Designing a minibinder against a bacterial pleckstrin homology domain

The binder covers a surface made of a short helix, neighbouring strands and their loops, where exposed hydrophobic side chains and backbone groups lie among arginines. The target is a bacterial pleckstrin homology domain-containing protein from Actinomycetes, and the 94-residue binder meets it with helices 3 and 4. All structures and binding changes here are computed, not observed in experiments.

Target sequence: MALAETTPAALVIRLEGLRRTFGRRRPLTIPWANVQQVYADERVARAYPGARWGVATHFPGVITLGSFRRAGRRTFWDVRDPARAIVVELSGEKYDRLVLEVADPARTLAAIEGARR

Starting binder: DSPSRRRFERIRRSILDTLEKFPGVSPAVKREFARALESADDEESIEKLAKAAIELLSSAADAAANMSDEERERYRRIARRLFDDLFELFERLS

In silico complex, binder last:
Amino acid sequence: MALAETTPAALVIRLEGLRRTFGRRRPLTIPWANVQQVYADERVARAYPGARWGVATHFPGVITLGSFRRAGRRTFWDVRDPARAIVVELSGEKYDRLVLEVADPARTLAAIEGARR
Amino acid sequence: DSPSRRRFERIRRSILDTLEKFPGVSPAVKREFARALESADDEESIEKLAKAAIELLSSAADAAANMSDEERERYRRIARRLFDDLFELFERLS
């Protein structure tokens, strides 16, 4: 799972364990200006992510993990349970979209919405 | 023999037993994963194990694509167990 935290300046995403292969020992810090939208959508989280970009896997019903590319867009996925996934739409970042499983999507989205104001 | 060491060895054995249950994954992919699992003890070898685990899961996903719904769901359960054991193993290696 990913841990999504908020600061006054940024959304901070932490990845753990096996996920180190996919890029980050350090947190991914995203200025609020670069966060376009955050929402929960199980259909997006179940969808085909595009072509694998490096070390990645898409195993429907099991896990989607790593970086993918589709139609020039770059996306990062860390999803075992799509019902617990949030979608983060970005601009001005390496990724155009993050699809991340979190412990409590509703609470996470509420915290992000509160911090973005 | 400490309780932590015995738990680590039980997790490794569970992973290897689960690996035998992937009949659609090539023997070469299984051997590379098993080799990486046995030699994982530092950051570089743990990264190699993580890459080998993703390749194993990708191979299993390809095998699952042509299965019946019932076979595919059984196969998914096996794959989920493998990932859970790997996650626990990586936590102990970190």

Every mutation is in the binder, and each mutant is built on and compared with the best design so far.

1. Binder Phe90, on helix 4, rests against target Leu18. Is binding diminished in the p.Phe90Tyr mutant? Prediction: no, it is about the same, and Phe90 stays. Tyrosine still meets Leu18 and also reaches target Gly17. The shared aromatic ring probably does the work, with little help from the hydroxyl.

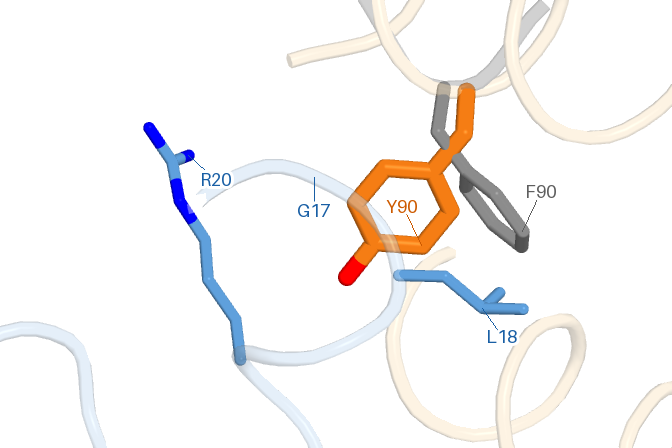
The p.Phe90Tyr site with target Gly17, Leu18 and Arg20; in close-ups the old side chain is gray, the new one orange and the target's residues blue. Each close-up shows one of several predicted models, with close polar atoms joined by dashes; a bond that most other predictions lack is treated as absent in the text.

2. Binder Ala61, on helix 3, lies against target Phe59. Should p.Ala61Lys go into affinity maturation? Prediction: no, it seems to undermine binding severely. Lysine trades that packing for a hydrogen bond to the backbone of target His58, while binder Ser58 loses its bonds to target Ala56 and Thr57. The long side chain probably displaces the helix.

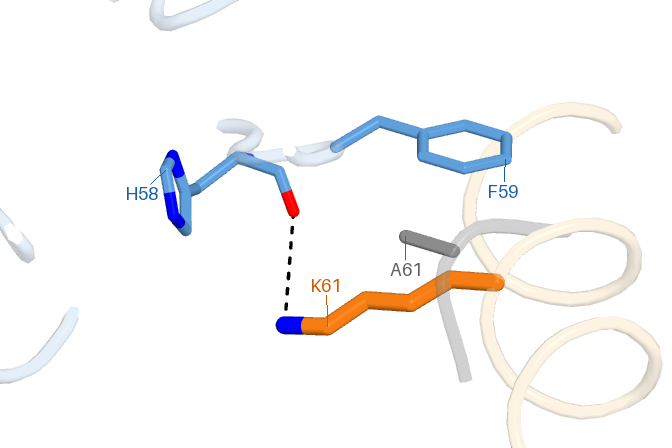
The p.Ala61Lys site with target His58 and Phe59.

3. Binder Leu57 grazes target Thr57 and Phe59, binder Ala79 sits against target Phe59 and Val62, and binder Asp84 forms a salt bridge with target Arg80. How does p.Leu57Phe + p.Ala79Val + p.Asp84Ser fare? Prediction: it fares worse. Phe57 still only grazes the target, Val79 gives up Val62, and Ser84 finds no lasting partner. Lost packing and lost charge pairing are both plausible causes.

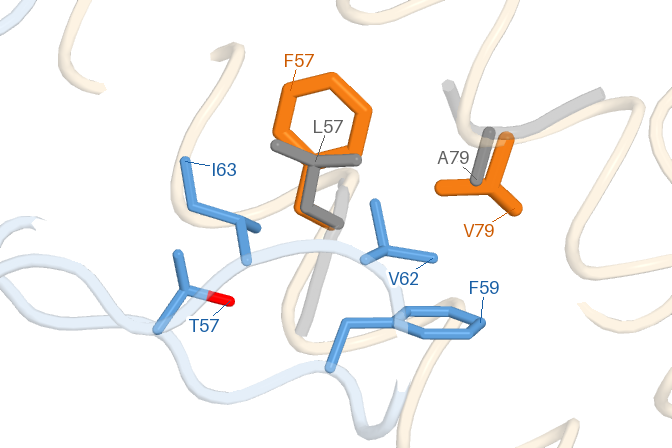
The p.Ala79Val and p.Leu57Phe sites with target Thr57, Phe59, Val62 and Ile63.

4. Ser94, the binder's last residue, only brushes target Arg20. What is the impact of p.Ser94Trp on binding strength? Prediction: it is essentially unaffected, so serine stays. Tryptophan lies against Arg20, as aromatic rings often do with arginine, but a contact from a potentially mobile chain end may be worth little.

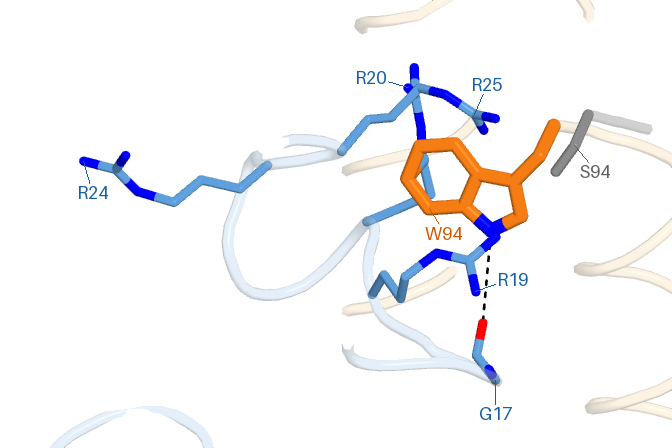
The p.Ser94Trp site with target Gly17, Arg19, Arg20, Arg24 and Arg25.

5. Binder Glu47, on helix 3, makes glancing contact with target Thr21. Is p.Glu47Ala worth synthesizing for tighter binding? Prediction: probably not, as binding looks unchanged. Alanine is equally peripheral, suggesting that the glutamate's charge contributes little here.

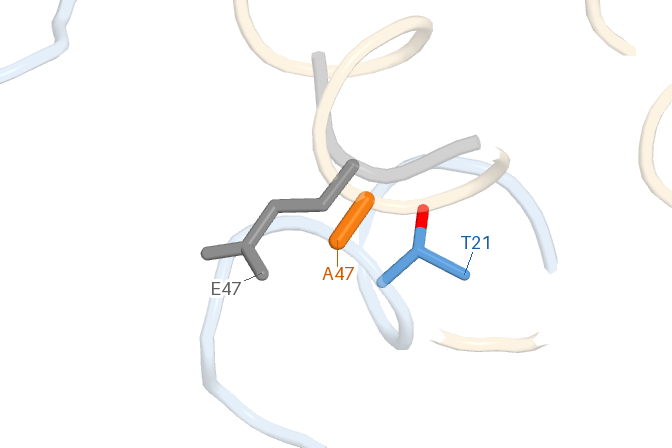
The p.Glu47Ala site with target Thr21.

6. Binder Ala61 packs against target Phe59. If we swap in p.Ala61Leu, does the binder hold on any differently? Prediction: yes, it loses much of its hold. Leucine only skims target His58, Phe59 and Pro60, and binder Ile54 comes away from target Ala56 and Thr57. Since an uncharged residue also does poorly, size seems the likelier problem at position 61.

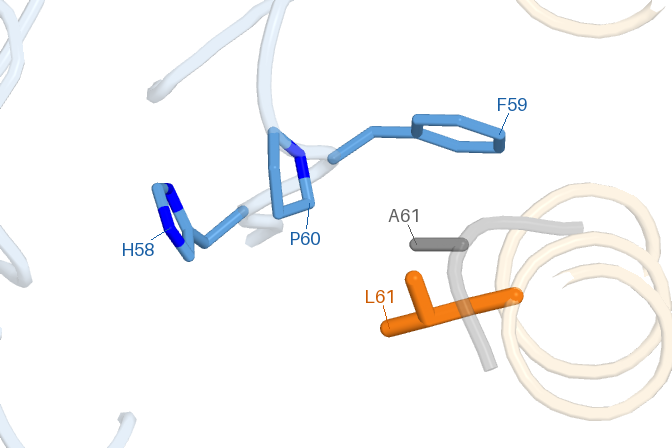
The p.Ala61Leu site with target His58, Phe59 and Pro60.

7. Binder Ala50, on helix 3, lightly touches target Leu18 and Thr21. Is binding diminished in the p.Ala50Ile mutant? Prediction: yes, greatly. No reliable bound arrangement emerges, so the new contacts are unknown. A branched side chain may not fit between the helices, but that is conjecture.

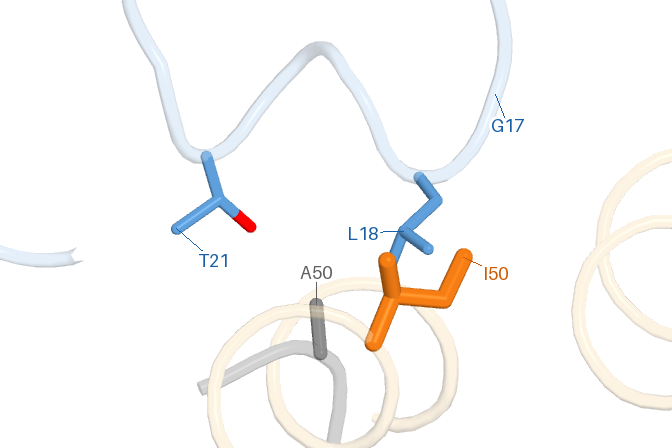
The p.Ala50Ile mutant laid onto the earlier design's pose, with target Gly17, Leu18 and Thr21.

8. Binder Glu43 forms a salt bridge with target Arg25, and binder Glu47 grazes target Thr21. Binder Ile54 nestles among target Leu18, Phe22, Val55, Ala56 and Thr57. Should p.Glu43Lys + p.Glu47Trp + p.Ile54Met go into affinity maturation? Prediction: no, it seems to weaken binding sharply. Trp47 meets Leu18 and Thr21, and Met54 keeps part of the old packing, but Lys43 has no stable partner. Binder Ala60 and Ala64 also leave target Phe59. Charge reversal and added bulk could each be responsible.

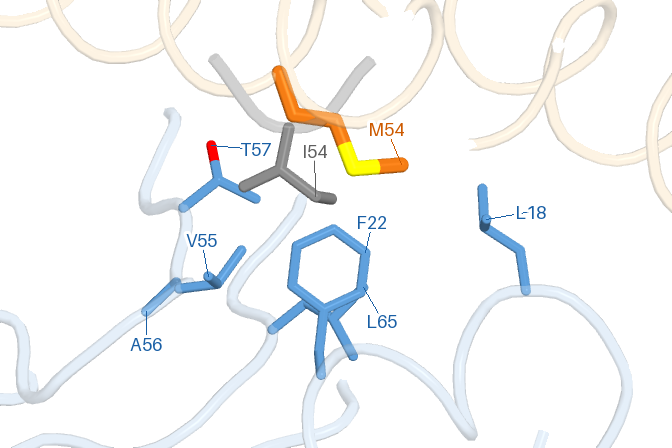
The p.Ile54Met site with target Leu18, Phe22, Val55, Ala56, Thr57 and Leu65.

9. Binder Ala61 contacts target Phe59 alongside binder Ala60 and Ala64. How does p.Ala61Trp fare? Prediction: it fares far worse. Tryptophan reaches target Phe59 and Pro60, but both neighbouring alanines lose Phe59, and binder Ser58 loses its bond to target Ala56. Like lysine and leucine, it appears too large for this close approach.

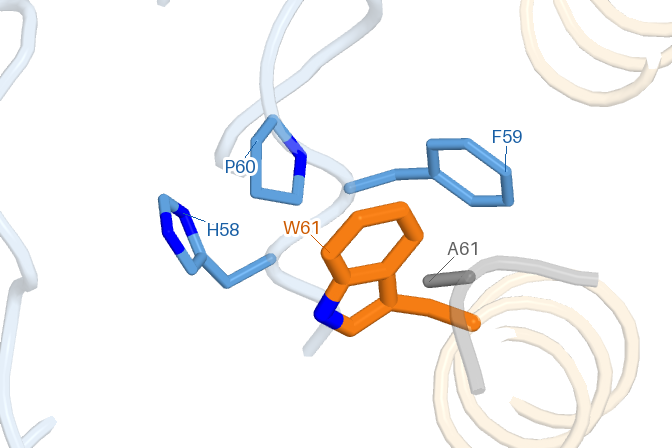
The p.Ala61Trp site with target His58, Phe59 and Pro60.

10. Binder Arg76 hydrogen-bonds to the backbone of target Pro60 and lies along target Gly61 and Val62. Binder Ala79 touches target Phe59 and Val62, and binder Phe83 meets target Leu18, Ile63 and Arg80. What is the impact of p.Arg76Leu + p.Ala79Glu + p.Phe83Val? Prediction: binding strength is about the same, and none is kept. Leu76 and Glu79 both contact Phe59 and Val62, but the Pro60 bond is gone. Val83 meets Val62, Ile63 and Arg80, and binder Asp62 pairs with target Arg52. Gains and losses may be cancelling.

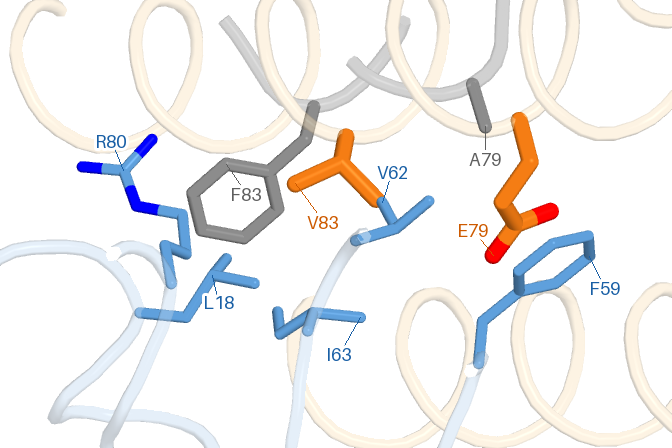
The p.Phe83Val and p.Ala79Glu sites with target Leu18, Phe59, Val62, Ile63 and Arg80.

11. Binder Phe83 spans target Leu18, Ile63 and Arg80. Is p.Phe83Val alone worth synthesizing? Prediction: yes, binding looks far stronger, and this becomes the best design so far. Valine keeps Ile63 and Arg80, while binder Phe87 takes up Leu18 and binder Leu57 settles against target Thr57. The smaller residue may let both helices seat better, although those added contacts also appear in weaker mutants. By comparison, the mutations at 76 and 79 in mutant 10 together seem to erase this benefit.

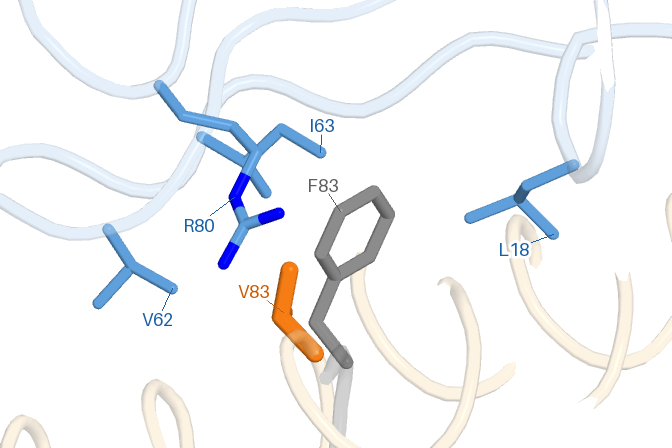
The p.Phe83Val site with target Leu18, Val62, Ile63 and Arg80.

12. In the Val83 design, binder Lys51 touches target Thr21 and Val55, binder Ala61 touches target Phe59, and binder Phe90 touches target Gly17 and Leu18. Does p.Lys51Leu + p.Ala61Gly + p.Phe90Tyr hold on any differently? Prediction: yes, much more weakly. Leu51 and Tyr90 keep the same partners, but Gly61 scarcely reaches Phe59, and binder Ile54 loses target Ala56 and Thr57. Glycine removes a methyl group and tends to destabilize helices, making it a suspect, though it is not tested alone.

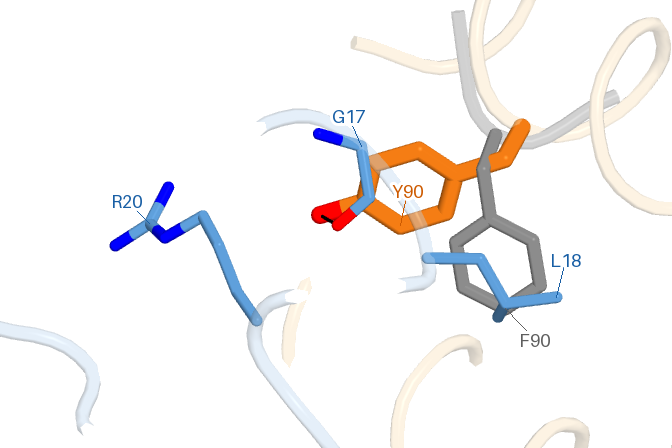
The p.Phe90Tyr site with target Gly17, Leu18 and Arg20.

13. Binder Ala53, on helix 3, sits just within reach of target Leu18. Is binding diminished in the p.Ala53Phe mutant? Prediction: no, it is about level, and alanine stays. The ring packs against Leu18, but binder Lys51 loses target Thr21 and binder Phe90 loses target Gly17, perhaps offsetting the gain.

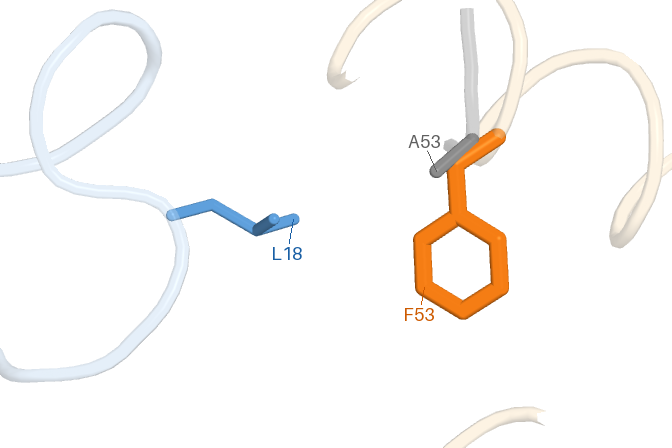
The p.Ala53Phe site with target Leu18.

14. Binder Glu47 grazes target Thr21, and binder Ile54 now contacts target Phe22, Val55, Ala56, Thr57 and Leu65. Binder Ser58 makes a backbone hydrogen bond with Thr57. Should p.Glu47Gln + p.Ile54Ala + p.Ser58Asn go into affinity maturation? Prediction: yes, it seems to boost binding, and it becomes the best design so far. Gln47 packs against Thr21, while Ala54 keeps only Phe22. Asn58 rests against target Arg52 and hydrogen-bonds to Thr57 and the backbone of target Ala56 and His58. Its amide can both donate and accept hydrogen bonds, which suits exposed backbone, and the smaller Ala54 may let it approach. The credit belongs to the set.

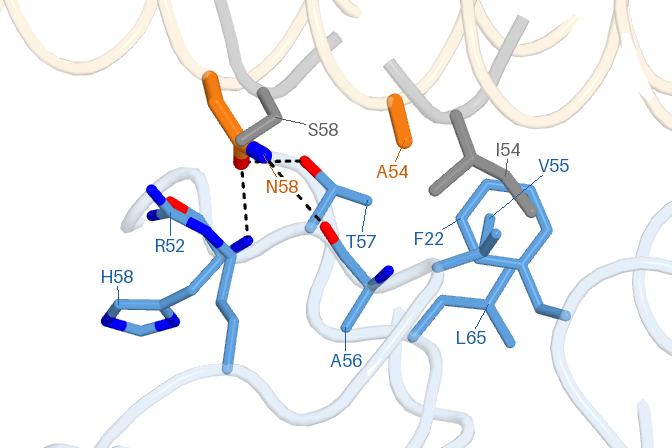
The p.Ile54Ala and p.Ser58Asn sites with target Phe22, Arg52, Val55, Ala56, Thr57, His58 and Leu65.

15. Binder Asp84 forms a salt bridge with target Arg80. How does p.Asp84Thr fare? Prediction: about equally, so aspartate stays. Threonine hydrogen-bonds to the same arginine, suggesting that a neutral polar contact can suffice. Serine, in mutant 3, holds no such contact.

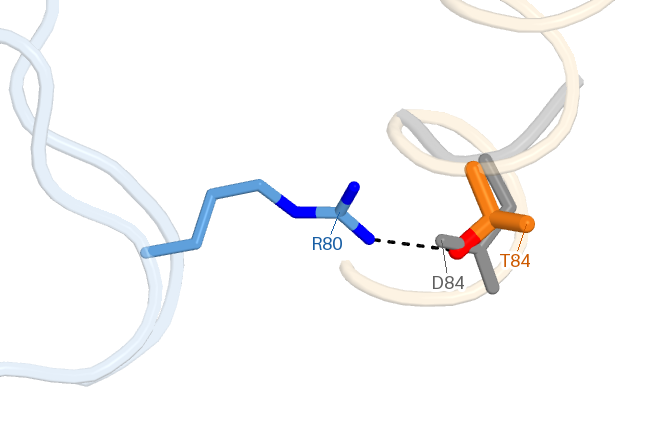
The p.Asp84Thr site with target Arg80.

16. Binder Phe90 now lies against target Gly17, Leu18 and Thr21. What is the impact of p.Phe90Tyr in this setting? Prediction: binding strength is essentially unaffected, and Phe90 stays. Tyrosine keeps Gly17 and Leu18 but drops Thr21. Either ring seems adequate.

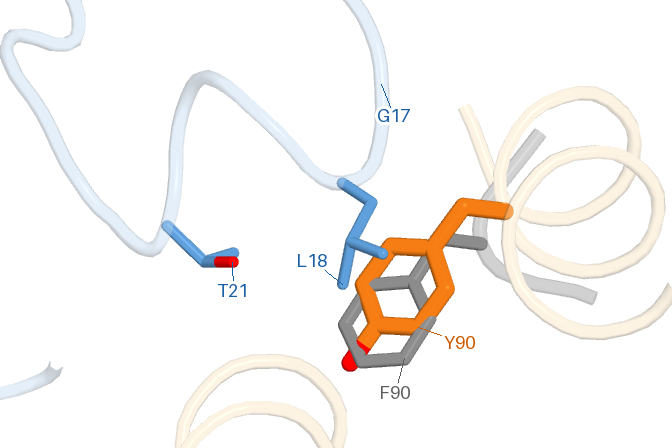
The p.Phe90Tyr site with target Gly17, Leu18 and Thr21.

17. Binder Asn58 touches target Arg52 and hydrogen-bonds along target Ala56, Thr57 and His58. Is p.Asn58Arg worth synthesizing? Prediction: no, it probably binds worse. Arginine gives up those hydrogen bonds and brings its positive charge next to Arg52. Lost bonding and repulsion likely both contribute.

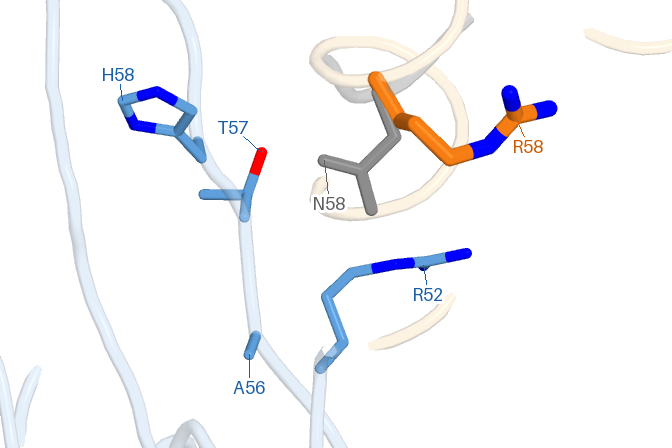
The p.Asn58Arg site with target Arg52, Ala56, Thr57 and His58.

18. Binder Glu43 pairs with target Arg25, and binder Ala61 rests on target Phe59. Binder Arg76 bonds to the backbone of target Pro60 and lies along target Gly61 and Val62. Does p.Glu43Met + p.Ala61Gly + p.Arg76Thr hold on any differently? Prediction: yes, its hold weakens. Met43 has no lasting partner, the binder's new glycine hardly reaches Phe59, and Thr76 retains only Val62. Every mutation removes an interaction, so the blame cannot be assigned to one.

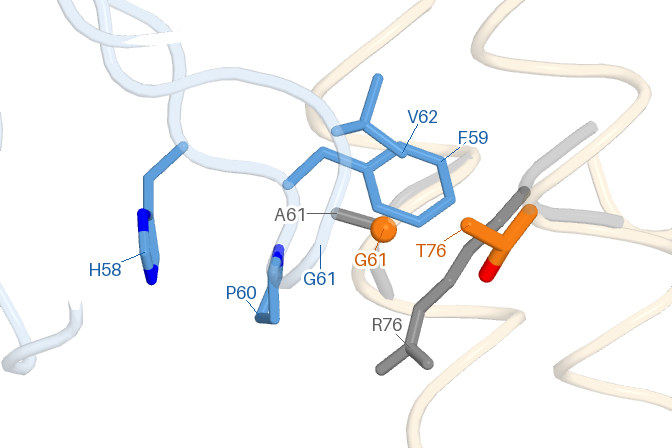
The p.Arg76Thr and p.Ala61Gly sites with target His58, Phe59, Pro60, Gly61 and Val62.

19. Binder Ala54 touches target Phe22, binder Leu86 grazes target Leu18, and binder Phe90 covers target Gly17, Leu18 and Thr21. Is binding diminished in p.Ala54Gly + p.Leu86Tyr + p.Phe90Tyr? Prediction: yes, it is diminished. Tyr86 packs against Leu18, but Gly54 loses Phe22, Tyr90 loses Thr21, and binder Val83 leaves target Ile63. Since p.Phe90Tyr alone is neutral, the glycine or the larger ring at 86 is the likelier cause.

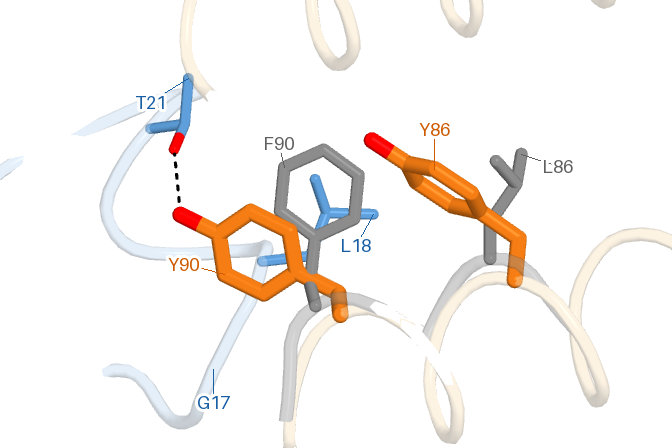
The p.Phe90Tyr and p.Leu86Tyr sites with target Gly17, Leu18 and Thr21.

The best design overall is mutant 14, carrying p.Glu47Gln + p.Ile54Ala + p.Ser58Asn + p.Phe83Val. It is predicted to bind far better than the starting binder, with a confidently modelled interface.

Final binder: DSPSRRRFERIRRSILDTLEKFPGVSPAVKREFARALESADDEESIQKLAKAAAELLNSAADAAANMSDEERERYRRIARRLVDDLFELFERLS

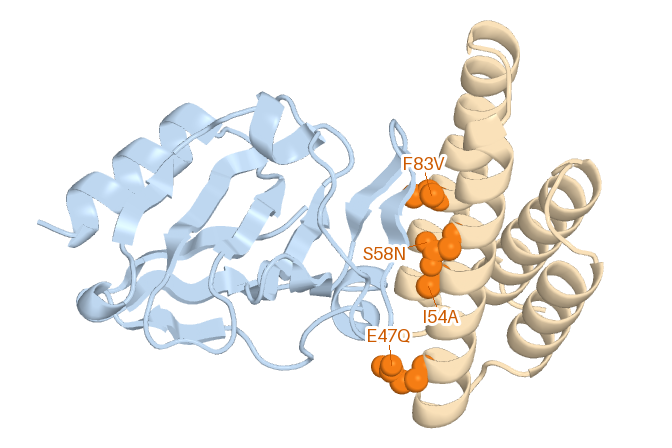
The final complex, with the target pale blue, the binder pale orange and side chains that differ from the start as orange spheres.

The predictions favor a close fit with modest side chains at the centre. Target Phe59 is met by binder Ala60, Ala61, Ala64, Tyr75 and Ala79, with alanine preferred at 61. Valine at binder position 83, against target Ile63 and Arg80, gives the clearest single gain. Binder Phe87 and an aromatic ring at 90 cover target Leu18. Asparagine at binder position 58 suits the backbone from target Ala56 to His58, in company with binder Ala54 and Gln47.

Around this centre, the modelled interface keeps binder Glu43 opposite target Arg25, binder Arg76 and Arg80 bonded to the backbone of target Pro60 and Gly61, and a polar partner at 84 for target Arg80. The predictions discourage bulk at binder position 61, isoleucine at 50 and arginine at 58. Less certainly, they argue against glycine at 54 or 61 and against removing the acid at 43. Added aromatic rings at 53 or 94 bring no predicted gain.